Substitutions in a minibinder against the TraM repressor

The binder covers a mostly helical surface of TraM, a prokaryotic transcriptional repressor from Phyllobacterium, where exposed hydrophobic side chains lie among glutamines and charged residues.

Target sequence: MKRNKAGWNMCEFEIPDESNDKIDRMRFASMSKVELEPYVIEAIREHRRLLESDQVVYEEWESASVDPDIPLDQIERLEAECLSRQEKTAAQQDALSDLLDLLGYIPKVLEDRSEEVNRAQEDRDLS

Starting binder, 83 residues: QLSFEEAAARHFFAALRLLERATGRKLDASDWFFRVDVEERINEDGKYAKIRATFRNLDDPDERLTLTFPFYSGGLVELEDAQ

Predicted starting complex, target first:
């Protein structure tokens, strides 16, 4: 039940310190809402794609964790994959949160018919 | 040692499941994005982190669900019930 003191320690972390975020934030901050919105929509789609994939592995781990027939090492493998996937998804969620803060609203994301996103014919002469 | 942000990022689906139990609702992960704020606090027992996970609905910007739970060192920890 309780583990011994032989817990797992990650000897090495790769901190996701892609400084590109800082530079991209400054570039995005100078964009108009019309220019920014497609980036936000794409970030929402990427977020959903990542979560959909992550959820499959998470639910697999959840089911395995209560099944007495599943070997412990298989459960540990699933757990490690869940954690690895969530780390990537968390970084993408931070980027999405930053983009949503810049845009100031949550844009409507239509189904995969995204041809309509290019129709900015309505107000070319915004005053 | 794990940073508080890394520990919090590992709890997205666990936090979502706690919200489902607390609200009695079925929550579709793809409808939500979550934001984790880690607050380092100091009290009588020393240093600890308070993790606040805020889920916002991507189809209803007025809807927010928030969990707050303590996080203590020691790697991955079982989540406690939260308000």
């Amino acid at each position: 039940m309780k583990r011994n003191k032989a817990g797992w320690n990650m000897c090495e972390f790769e901190i996701p310190d892609e400084s590109n975020d800082k530079i991209d934030r400054m570039r995005f901050a100078s964009m108009s809402k019309v220019e920014l919105e497609p980036y936000v929509i794409e970030a929402i789609r990427e977020h959903r794609r990542l979560l959909e994939s992550d959820q499959v592995v998470y639910e697999e781990w959840e089911s395995a964790s209560v099944d007495p027939d599943i070997p412990l090492d298989q459960i540990e493998r699933l757990e490690a994959e869940c954690l690895s996937r969530q780390e990537k998804t968390a970084a993408q969620q931070d980027a999405l949160s930053d983009l949503l803060d810049l845009l100031g609203y949550i844009p409507k994301v239509l189904e995969d018919r995204s041809e309509e996103v290019n129709r900015a014919q309505e107000d070319r002469d915004l005053s | 040692q794990l940073s508080f942000e890394e520990a919090a990022a590992r709890h997205f689906f666990a936090a979502l499941r706690l919200l489902e139990r607390a609200t009695g609702r079925k929550l579709d992960a793809s409808d939500w994005f979550f934001r984790v704020d880690v607050e380092e606090r100091i009290n009588e027992d020393g240093k600890y982190a308070k993790i606040r996970a805020t889920f916002r609905n991507l189809d209803d910007p007025d809807e927010r669900l928030t969990l707050t739970f303590p996080f203590y060192s020691g790697g991955l920890v079982e989540l406690e019930d939260a308000q």

All structures and effects described here come from computation, not experiment.

At the outset, the binder's second helix lays F12 and F13 against target L51, with F13 also reaching D54, Q55 and Y58. In its first strand, W32 and F34 make backbone hydrogen bonds to target H47 and Q93. Each step modifies the parent sequence, the best design up to that point.

1. Owing to L2→A/E6→L/R17→E, the predicted complex weakens, and the variant cannot be placed reliably. Binder L2 and E6 have no stable contacts to lose, but R17, in the second helix, pairs with target E62. Putting an acid opposite that acid is the likeliest cause, though it is not tested alone. The parent stays.

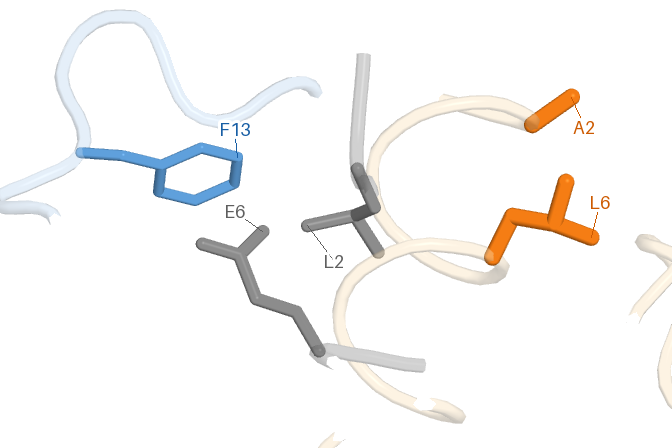
E6→L and L2→A overlaid on the parent's pose near target F13, with old side chains gray, new ones orange and target residues blue. These views use one predicted model apiece and draw its polar contacts as dashes; the text follows the consensus of the predictions, so the two can differ.

2. In comparison to the parent sequence, the binder carrying F33→L shows a predicted gain in affinity. The phenylalanine, in the first strand, rests on target H47, L96 and L100; the leucine keeps L96 and meets Q93 and S97 instead. The pose shifts, bringing binder S30 against target R48 while binder L58 leaves I44 and R48. A smaller hydrophobic group may let the strand settle better. L33 is carried forward.

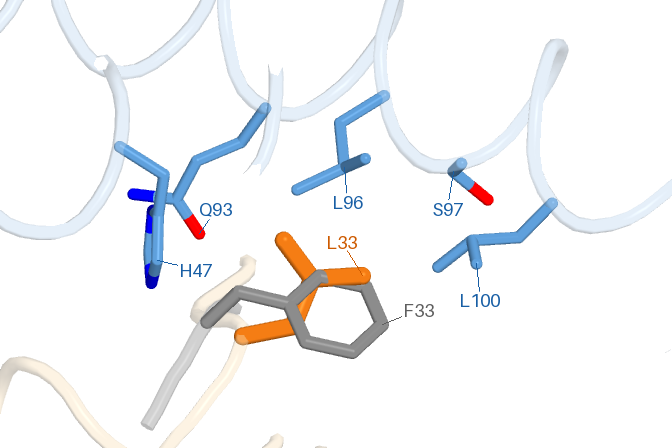
F33→L with target H47, Q93, L96, S97 and L100.

3. Against the target, L33→K/R35→E makes for a far worse predicted binder, with no dependable binding mode. Lysine brings charge to the hydrophobic contact with target L96, while glutamate replaces the arginine paired with target D94. Either could be costly, and the pair is discarded.

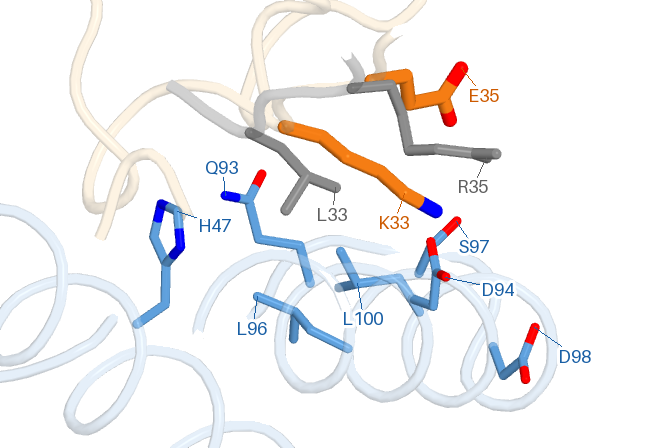
L33→K/R35→E overlaid on the parent's pose, with target H47, Q93, D94, L96 and nearby residues.

4. With A9→K, the modelled complex strengthens. The alanine, in the first helix, contacts target Q86; the lysine lies along A90 and forms a salt bridge with D94. The pose moves again, and binder L58 picks up target H47. A long side chain ending in positive charge seems well matched to this small residue and the acid beyond it. K9 joins the parent sequence.

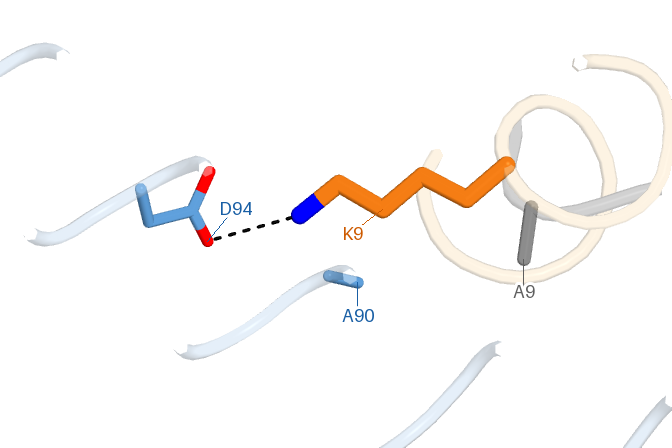
A9→K with target A90 and D94, the earlier binder overlaid on the new pose.

5. Relative to the parent, R10→Q leaves predicted affinity about the same. This first-helix arginine pairs with target E79 and leans on L83, whereas glutamine contacts E87 and makes a backbone hydrogen bond with Q86. The new contacts may offset the lost ones. R10 stays.

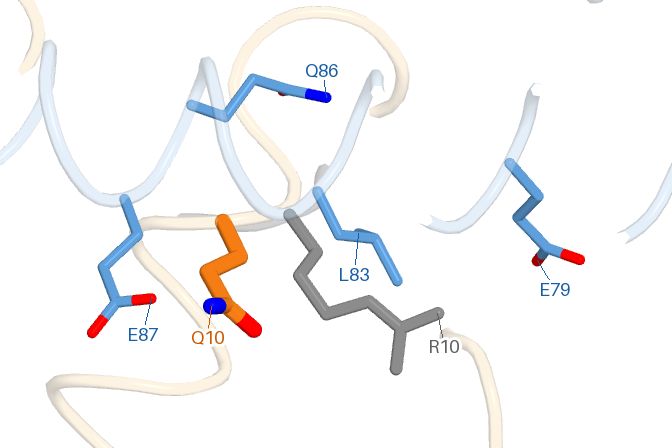
R10→Q with target E79, L83, Q86 and E87.

6. A29→M/L58→V makes for a much poorer binder in the prediction, which finds no convincing arrangement. Both positions are in loops. Binder A29 sits against target L51 and hydrogen-bonds through the backbone to Q55, while L58 touches target H47 and I106. Methionine may crowd the first site, or valine may fall short at the second. Neither is kept.

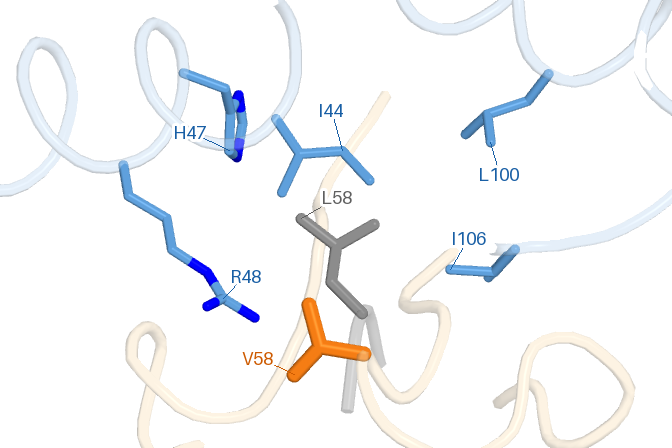
L58→V overlaid on the parent's pose, with target I44, H47, R48, L100 and I106.

7. With R56→K, the computed complex holds much as before. Both side chains extend from the second strand to lie against target I106, presumably through the aliphatic stem they share. The parent keeps its arginine.

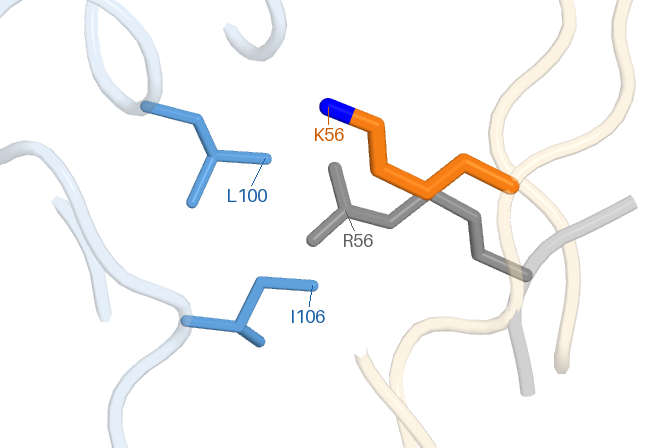
R56→K with target L100 and I106.

8. Compared with the parent, the binder carrying K9→V/A29→K shows a large predicted loss of affinity, and its placement becomes uncertain. Valine cannot form the salt bridge to target D94, and lysine puts bulk and charge beside target L51. This second setback involving a longer residue at binder position 29 suggests limited room, although each comes with another substitution. The parent stands.

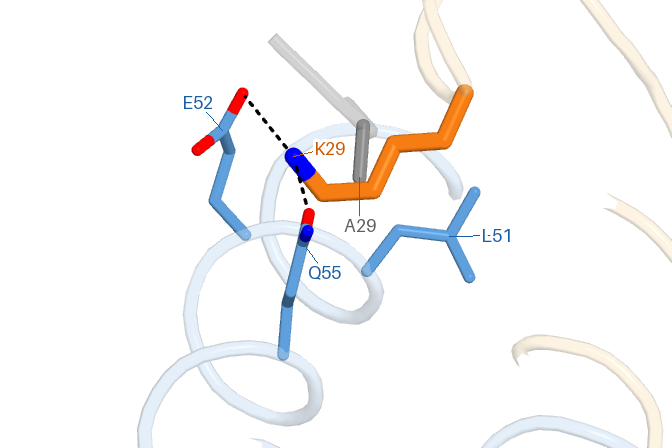
A29→K with target L51, E52 and Q55.

9. Against the target, A14→T is expected to make an essentially unchanged binder. Either residue only grazes target Y58 from the second helix, so the added hydroxyl and methyl seem to have little to act on. A14 remains.

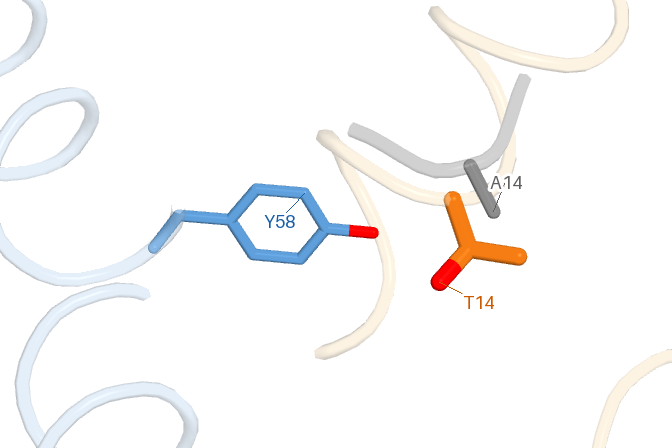
A14→T beside target Y58.

10. Owing to D28→E/S30→A/F34→M, the predicted complex strengthens. Binder residue 28 still brushes target Q55, residue 30 still meets R48 and E52, and residue 34 keeps its backbone hydrogen bond to Q93. Binder F12 gains a contact with Q93, which hints at closer seating, but no single substitution can be credited. All three are carried forward.

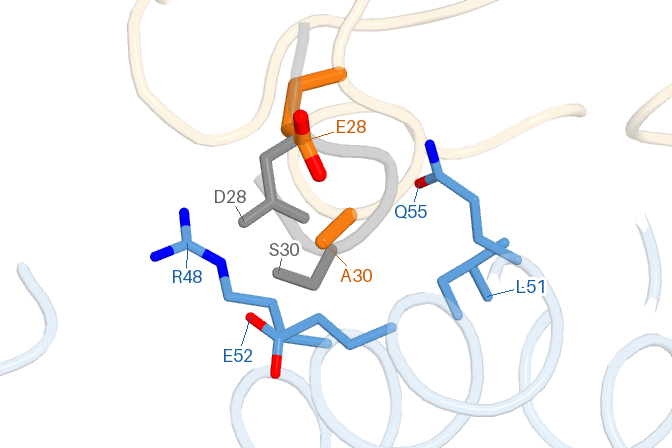
S30→A and D28→E with target R48, L51, E52 and Q55.

11. Next to the parent, the binder with R35→K shows no appreciable change in computed affinity. By now this first-strand arginine lies on target S97 and pairs with D101. Lysine holds neither contact, while binder F13 gains a backbone hydrogen bond to target Q86. The salt bridge appears dispensable, at least with positive charge retained. R35 stays.

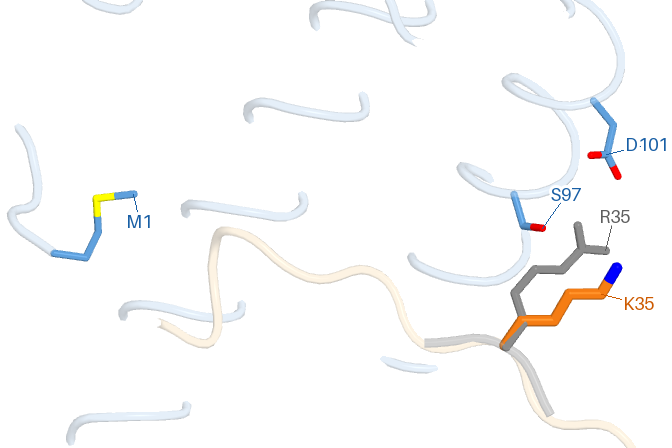
R35→K with target M1, S97 and D101.

12. N57→L makes for a worse predicted binder. Asparagine and leucine alike only skim target I106 from the second strand, so the contacts do not explain the loss. Asparagine may help shape the binder's adjoining loop, and it is retained.

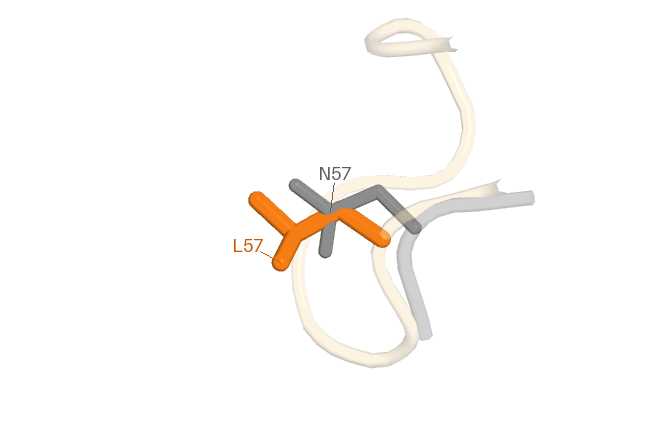
Close-up of N57→L in the binder.

13. With A7→D/T23→I, the modelled complex strengthens. These positions, in the first and second helices, make no lasting contact with the target before or after, and binder A30 even loses target E52. The interface offers no explanation, so an effect on the binder's own fold is only a guess. Both enter the parent sequence.

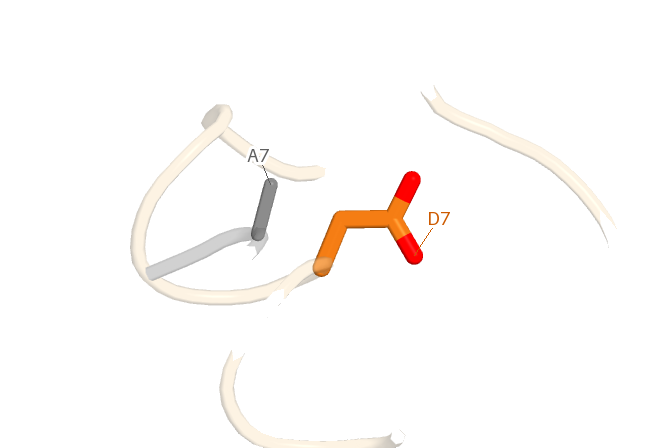
Close-up of A7→D in the binder.

14. In comparison to the parent, the binder carrying A30→S/M34→R suffers a large predicted loss of affinity and has no well-defined position. A30 contacts target R48, but serine did so in earlier parents, so suspicion falls on the arginine. It may disturb the strand where M34 makes its backbone hydrogen bond to target Q93. The pair is dropped.

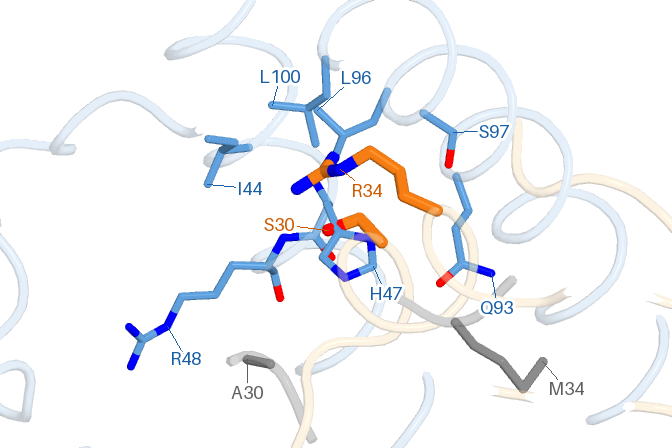
A30→S/M34→R overlaid on the parent's pose, with target H47, R48, Q93, L96 and nearby residues.

15. Against the target, R56→T gives a binder of about equal predicted affinity. The shorter threonine scarcely reaches target I106. Elsewhere, binder K9 loses target A90, A30 regains E52, and F13 adds a backbone hydrogen bond to Q86. Since lysine is also neutral at position 56, close contact there seems to matter little. The parent is unchanged.

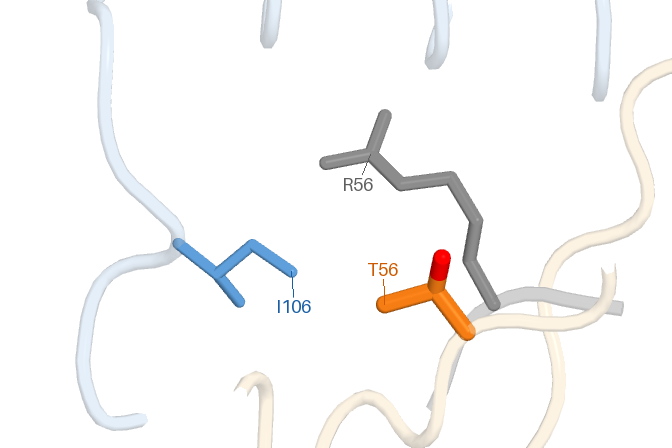
R56→T beside target I106.

16. With F4→P/A14→V, the predicted complex stays much as it was. Position 4, in the first helix, has no persistent target contact with either residue, and valine at 14 only brushes target Y58, as alanine and threonine do. Binder A30 recovers target E52 without evident benefit. Neither substitution is adopted.

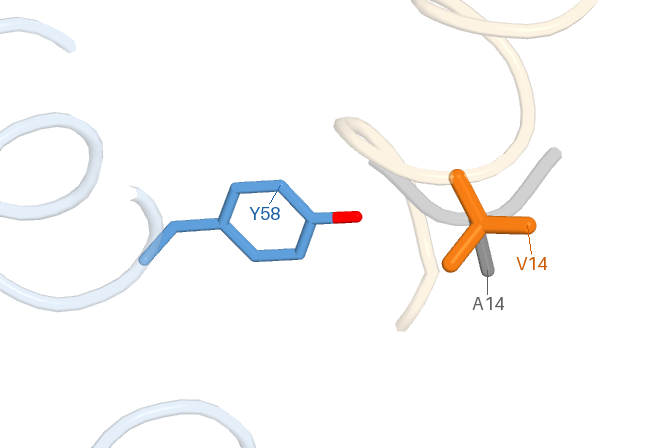
A14→V beside target Y58.

The best design overall comes from step 13 and carries A7→D/A9→K/T23→I/D28→E/S30→A/F33→L/F34→M. It is predicted to bind far better than the starting sequence, through a confidently modelled interface.

Final binder: QLSFEEDAKRHFFAALRLLERAIGRKLEAADWLMRVDVEERINEDGKYAKIRATFRNLDDPDERLTLTFPFYSGGLVELEDAQ

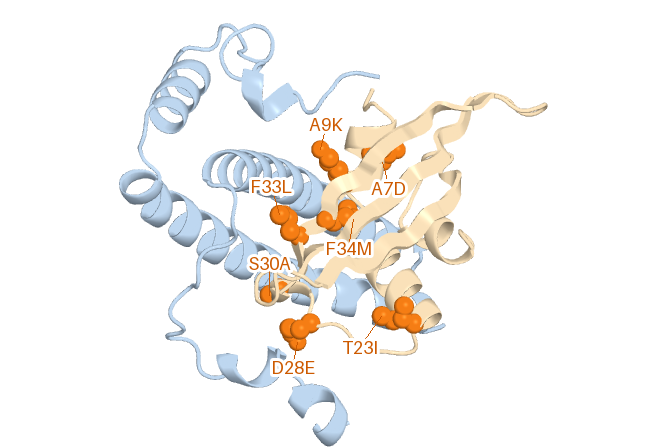
The whole final complex, with the target pale blue, the binder pale orange and side chains that differ from the start as orange spheres.

For this target, the predictions favor hydrophobic contacts flanked by positive charge. The best-supported choices, each tested alone, are leucine at binder position 33, against target Q93 and L96, and lysine at 9, reaching over A90 to D94. Binder F12 and F13 provide aromatic cover around target L51, though neither is varied, and R17 pairs with target E59 and E62. Binder W32 and M34 hold target H47 and Q93 through backbone hydrogen bonds, A30 meets R48, and L58 and P61 rest on I106. Binder positions 10, 14, 35 and 56 tolerate the alternatives tried singly.

The predictions argue against leucine in place of binder N57. Less firmly, because these changes come only in combination, they discourage acids at 17 and 35, positive charge at 33 and 34, long side chains at 29, and valine at 9 or 58.